Interviewer: The target is the ubiquitin-like protein NEDD8.

Target sequence: MLIKVRTLTGKEIELDIESDYKVSQIKEKVEEKEGIPPVQQRLIYGGKQMVDDKTASEYQLEGGATLHLVLALRGGC

Starting binder: SQMRRLERALRRFMPRVTGKPPPMEMRMRKGERMVTVVVMAVRPGGRIIFAVWLASEDGEEWRQILHASAKTNAEAIRLILRRVRRVLQ

Folding the sequences together gives this model.
């Protein structure tokens, strides 16, 4: 399924993912395109920060979903 | 006051906004609860594009309260302070 990750400038990063992908794997795809380490990424969907060990299906992601990328200062706080 | 503390932090943050800004984060009081104000900014082509998020104390719930642009650091700071003051009221 194709989803989008929206950055601060409004740029949308298109990702092709499977429903069984973990959020950590989505962050790795973002790193491939933007060069931002996963530990510096927060992904927000539906007003919730997505948890690395949960899957796309657990968040009910569907094609056309838009996630928000919010950077973290150091990767864990 | 916490709004004065936020203004000082923004005045230190905005001049450092370059190509890869780390966000500014500040815990603030909303009534009897604590929230985190997170400010992200970038400066492509001379204008400042910025967003402000509120995060719950545990970091699980996020709400974008401002997404805007400004020509100057002073304008960006004024917009952020006005919005945060209203939201934390």
């Amino acid at each position: 399924m194709l989803i989008k990750v929206r950055t601060l400038t409004g740029k949308e990063i298109e990702l092709d993912i499977e429903s069984d992908y973990k959020v950590s794997q989505i962050k790795e795809k973002v790193e491939e395109k933007e060069g931002i380490p996963p530990v510096q990424q927060r992904l927000i969907y539906g007003g919730k920060q997505m948890v690395d060990d949960k899957t796309a299906s657990e968040y009910q992601l569907e094609g056309g979903a838009t996630l928000h990328l919010v950077l973290a200062l150091r990767g864990g706080c | 006051s916490q709004m004065r503390r936020l203004e000082r932090a923004l005045r230190r943050f905005m001049p450092r906004v370059t190509g890869k800004p780390p966000p500014m984060e500040m815990r603030m009081r909303k009534g009897e609860r604590m929230v985190t104000v997170v400010v992200m900014a970038v400066r492509p082509g001379g204008r400042i594009i910025f967003a402000v998020w509120l995060a719950s104390e545990d970091g699980e719930e996020w709400r974008q309260i401002l997404h805007a642009s400004a020509k100057t650091n002073a304008e960006a700071i004024r917009l952020i302070l006005r919005r945060v003051r209203r939201v934390l009221q």

Designer: Every structure and effect on binding here is computed, not measured.

Interviewer: Does binding rise after E60D/W62Y in the binder?

Designer: No, it is predicted to stay about level, so we keep the starting design. Asp60 adds a salt bridge to the target's Lys48. Tyr62 gains a hydrogen bond to the target's Arg42 but loses tryptophan's Val70 contact and hydrogen bond to Gln49. These changes may cancel.

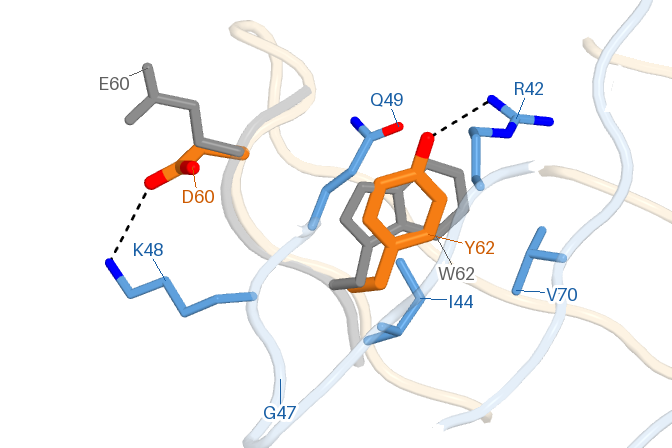
E60D/W62Y beside Arg42, Lys48, Gln49 and Val70, with old side chains gray, new ones orange and target residues blue. Only one of the repeated predictions is pictured each time, with dashes for its possible hydrogen bonds; the text follows the consensus of the predictions, so the two can differ.

Interviewer: Does V42P make it bind better?

Designer: No, predicted binding is far worse. Val42, in the binder's second strand, rests against the target's Leu8. Proline loses that contact and the pose shifts, perhaps because it lacks the backbone NH used in strand pairing.

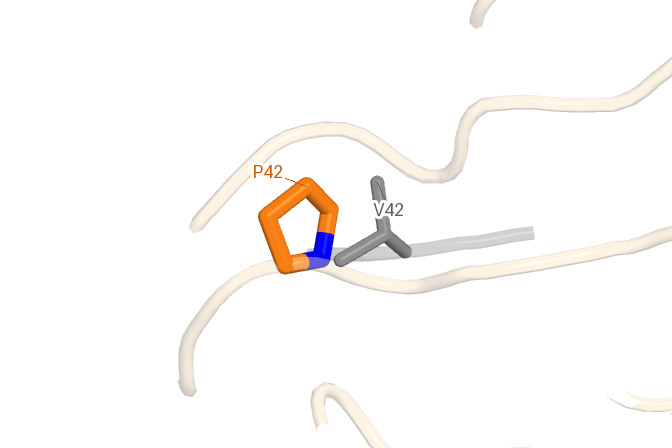
V42P, with the old binder laid onto the new pose.

Interviewer: Is A51I/E60R worth pursuing?

Designer: No, modelled binding falls sharply. Ala51, in the third strand, only grazes the target's Leu8. Isoleucine packs there, but the binder's Ile49 and His67 lose their hold on that residue. Arg60 keeps its backbone bond to the target's Gln49, though a positive charge may suit the nearby Lys48 poorly.

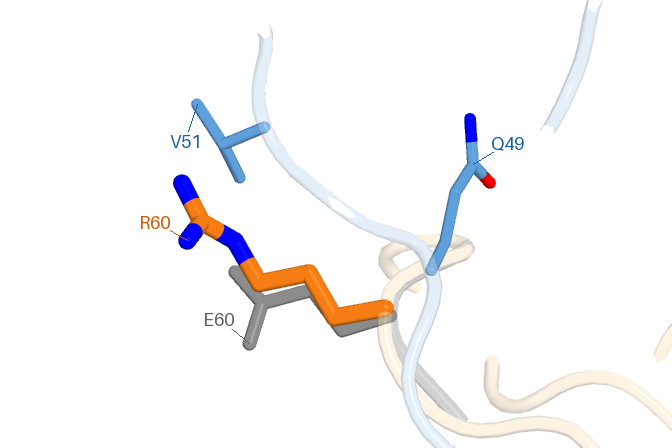
E60R beside the target's Gln49 and Val51.

Interviewer: What would you expect from A51M/E60D?

Designer: Probably weaker binding. Asp60 again pairs with the target's Lys48, while Met51 reaches Leu8 and the binder's Ile49 loses it. E60D was part of a neutral pair earlier, so I suspect the methionine.

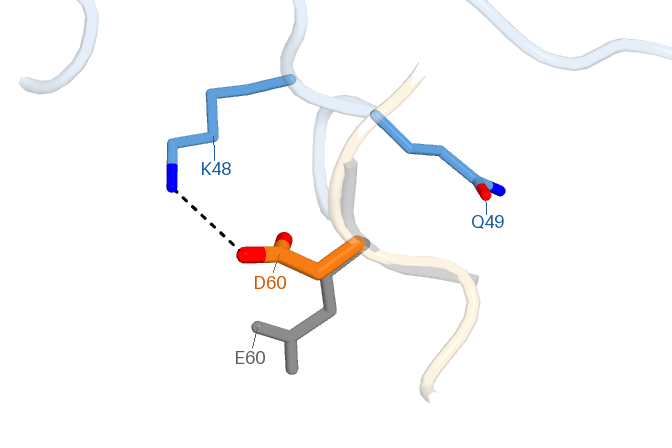
E60D beside the target's Lys48 and Gln49.

Interviewer: Does binding rise with A51V/E61A?

Designer: No, it falls in the prediction. Ala61 gives up the loop's salt bridge to the target's Lys48, and Val51 takes over Leu8 from the binder's Ile49. Each larger residue at 51 makes that trade, suggesting crowding, though none is tested alone.

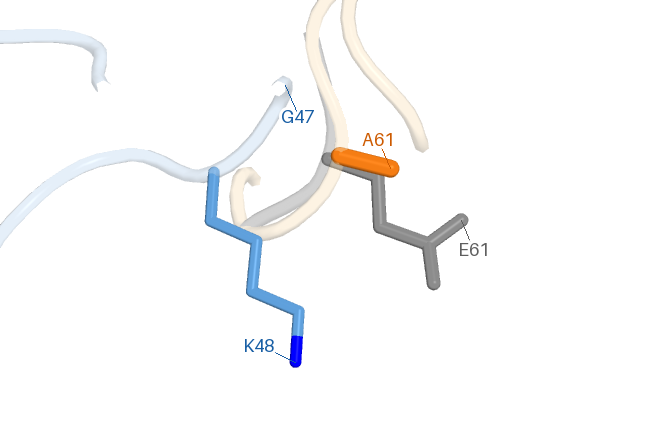
E61A beside the target's Gly47 and Lys48.

Interviewer: Does P44L/Q64M improve binding?

Designer: Yes, predicted binding goes up, and this becomes the running best. Neither original strand residue has a steady target contact. Now Leu44 brushes the target's Thr9 and Met64 its His68. Such light touches explain little. Removing a strand proline may help, but I can't separate the two mutations.

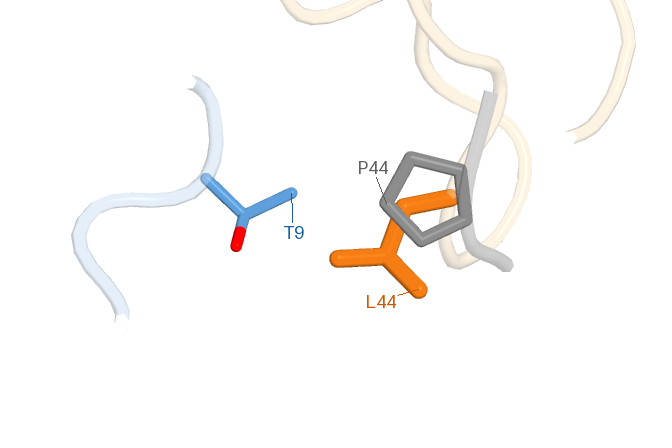
P44L beside the target's Thr9.

Interviewer: Is L44A/I49Y worth taking further?

Designer: No, it is predicted to bind far worse than the running best. Ala44 no longer reaches the target's Thr9, and Tyr49 lies against Thr9 instead of Leu8. Giving up the nonpolar fit between isoleucine and leucine is a plausible cost.

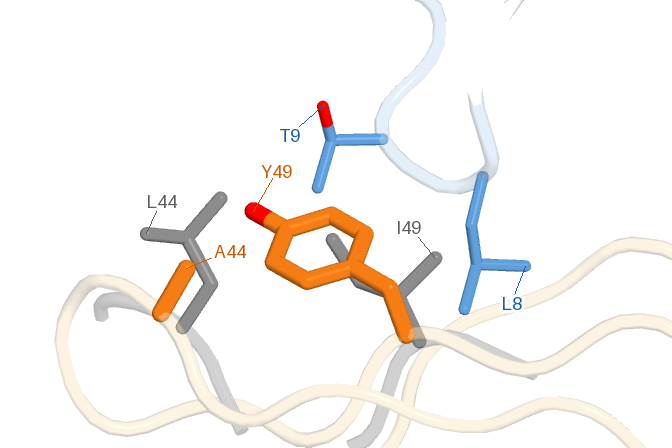
L44A/I49Y beside the target's Leu8 and Thr9.

Interviewer: What should W53S/E61K do to binding?

Designer: Probably weaken it greatly, as no reliable bound arrangement emerges. The binder's Trp53 covers Ile44, His68 and Val70 on the target's sheet, an area serine is too small to span. Lys61 also puts a positive charge where glutamate pairs with the target's Lys48.

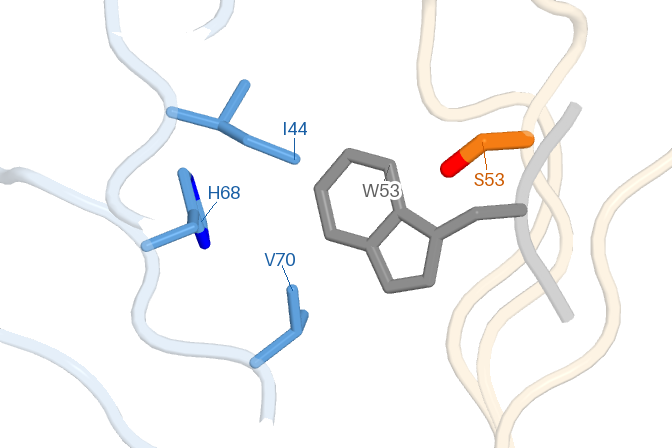
W53S with the target's Ile44, His68 and Val70.

Interviewer: Does binding rise after E32K/M40N?

Designer: Yes, it rises in the model, making this the running best. Asn40, in the second strand, keeps methionine's contacts with the target's Leu8 and Val70, adds Leu71, and hydrogen-bonds to Leu71's backbone. The binder's Pro21 also gains Leu71, while its Pro22 loses Leu73. Loop position 32 has no steady contact either way, so asparagine is the likelier contributor, though it isn't isolated.

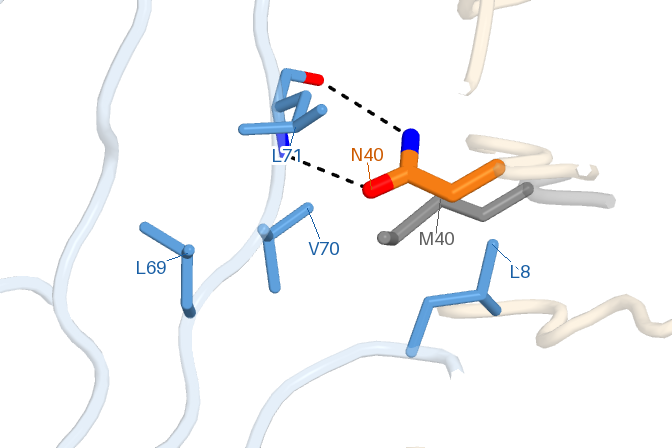
M40N beside the target's Leu8, Val70 and Leu71.

Interviewer: Does V38I help it bind?

Designer: No, predicted binding is worse. Val38, in the second strand, skims the target's Arg42 and Val70. Isoleucine adds just a faint touch on Leu71, which the binder's Pro21 loses. The contacts don't clearly explain the drop.

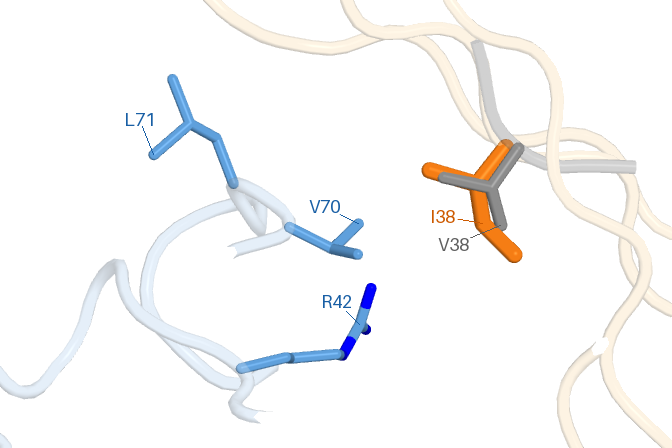
V38I beside the target's Arg42, Val70 and Leu71.

Interviewer: Is W53V/W62S worth pursuing?

Designer: No, modelled binding is far worse, with no dependable placement of the binder. Trp62, in the fourth strand, lies against the target's Arg42, Ile44, Gln49 and Val70, and Trp53 covers the adjoining surface. Shrinking both presumably removes much of the interface's nonpolar core.

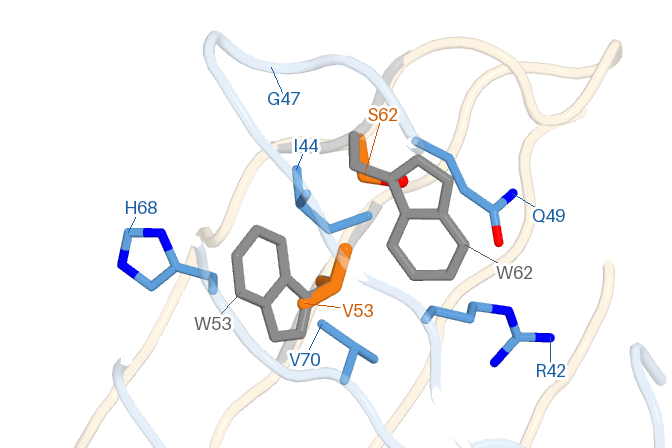
W53V/W62S laid onto the earlier pose, with the target's Arg42, Ile44, Gln49, His68 and Val70.

Interviewer: What do you expect of L44I/I49L?

Designer: Probably weaker binding. Ile44 brushes the target's Thr9 much as leucine does. Ile49 contacts both Leu8 and Thr9 in the running best, but Leu49 keeps only Thr9. Like the tyrosine variant, this suggests shape matters at 49, although both also change position 44.

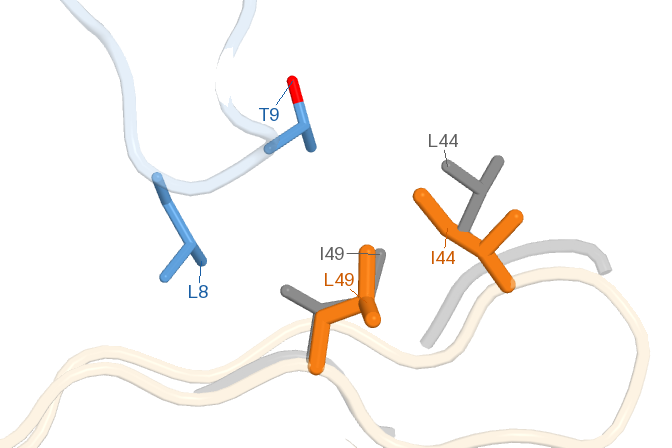
L44I/I49L beside the target's Leu8 and Thr9.

Interviewer: Does N40F raise binding?

Designer: No, the prediction falls steeply. Phenylalanine still meets the target's Leu8 and Val70, but loses Leu71 and the bond to its backbone. The binder's Pro21 and Pro23 lose Leu71 too. This single mutation suggests the site prefers a compact hydrogen-bonding group to nonpolar bulk.

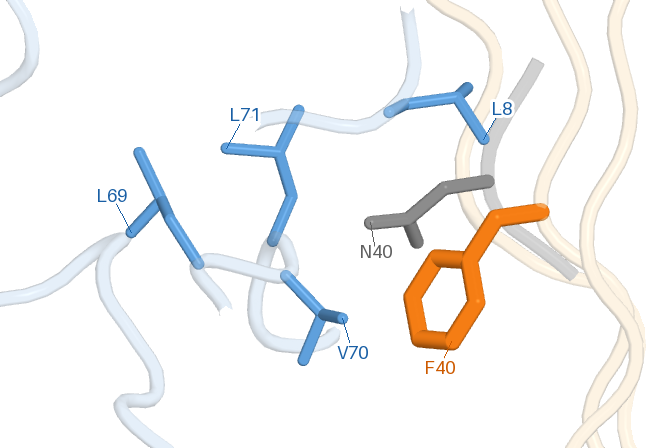
N40F beside the target's Leu8, Val70 and Leu71.

Interviewer: Does P22A make it bind better?

Designer: Yes, predicted binding goes up, so it joins the running best. Pro22, in the first strand, has no steady target contact by now. Alanine just reaches the target's Leu71, while the binder's Pro21 loses its packing there. That hardly explains the gain, though a freer backbone might.

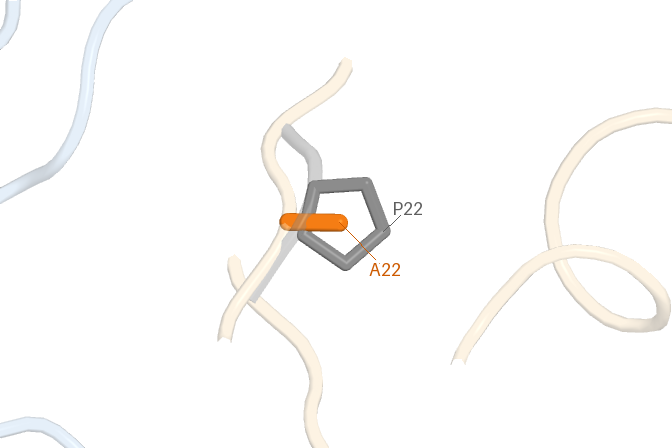
The binder's P22A mutation in close-up.

Interviewer: Is A41M/W53Q worth following up?

Designer: No, computed binding is far worse. Position 41, in the second strand, only grazes the target's Leu8 with either residue. Gln53 keeps the target's Val70 but loses His68. Every replacement of Trp53 fares badly, which points to a need for its broad ring, though each comes with another mutation.

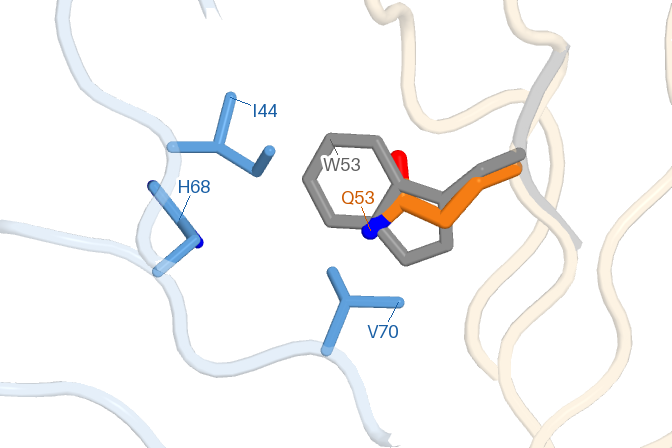
W53Q beside the target's Ile44, His68 and Val70.

Interviewer: What would P21E/M64F do?

Designer: Probably weaken binding a great deal. Glu21, in a loop, presses on the target's Leu8 and Leu71, which proline only brushes, and the binder's Asn40 loses Leu8. A charge among leucines may be costly. Phe64 also loses methionine's light touch on the target's His68, so either could be responsible.

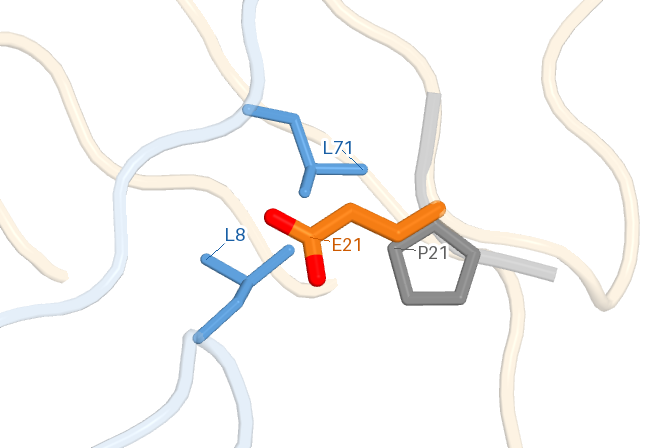
P21E beside the target's Leu8 and Leu71.

Interviewer: Which design is best overall?

Designer: The one carrying P22A/E32K/M40N/P44L/Q64M. It has a confidently modelled interface and is predicted to bind far better than the start.

Final binder: SQMRRLERALRRFMPRVTGKPAPMEMRMRKGKRMVTVVVNAVRLGGRIIFAVWLASEDGEEWRMILHASAKTNAEAIRLILRRVRRVLQ

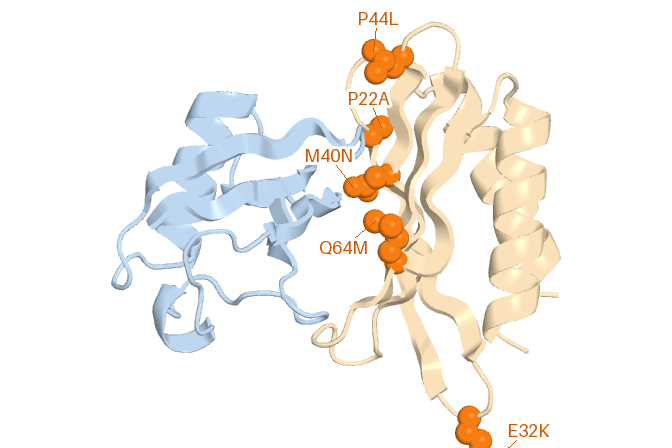
The final complex, with the target pale blue, the binder pale orange and the mutated side chains as orange spheres.

Interviewer: What does this target want from a binder?

Designer: The predictions favor large aromatics, Trp53 and Trp62, over the target's Ile44, His68 and Val70 patch. Around the target's Leu8 they favor the binder's Val42 and Ile49, a small Ala51, and a backbone hydrogen bond from His67. The target's Leu71 suits a compact polar partner, Asn40, with the binder's Pro23 lying along Leu71 to Leu73. The binder's acidic Glu25 and Glu61 meet the target's Arg42 and Lys48, and its loop backbone bonds to Gln49.

They argue against shrinking both tryptophans or replacing Trp53, putting proline at 42, adding bulk at 38, 40 or 51, and placing positive charge near the target's Lys48. The advice on 51, the tryptophans and charge is less certain because it rests on paired mutations.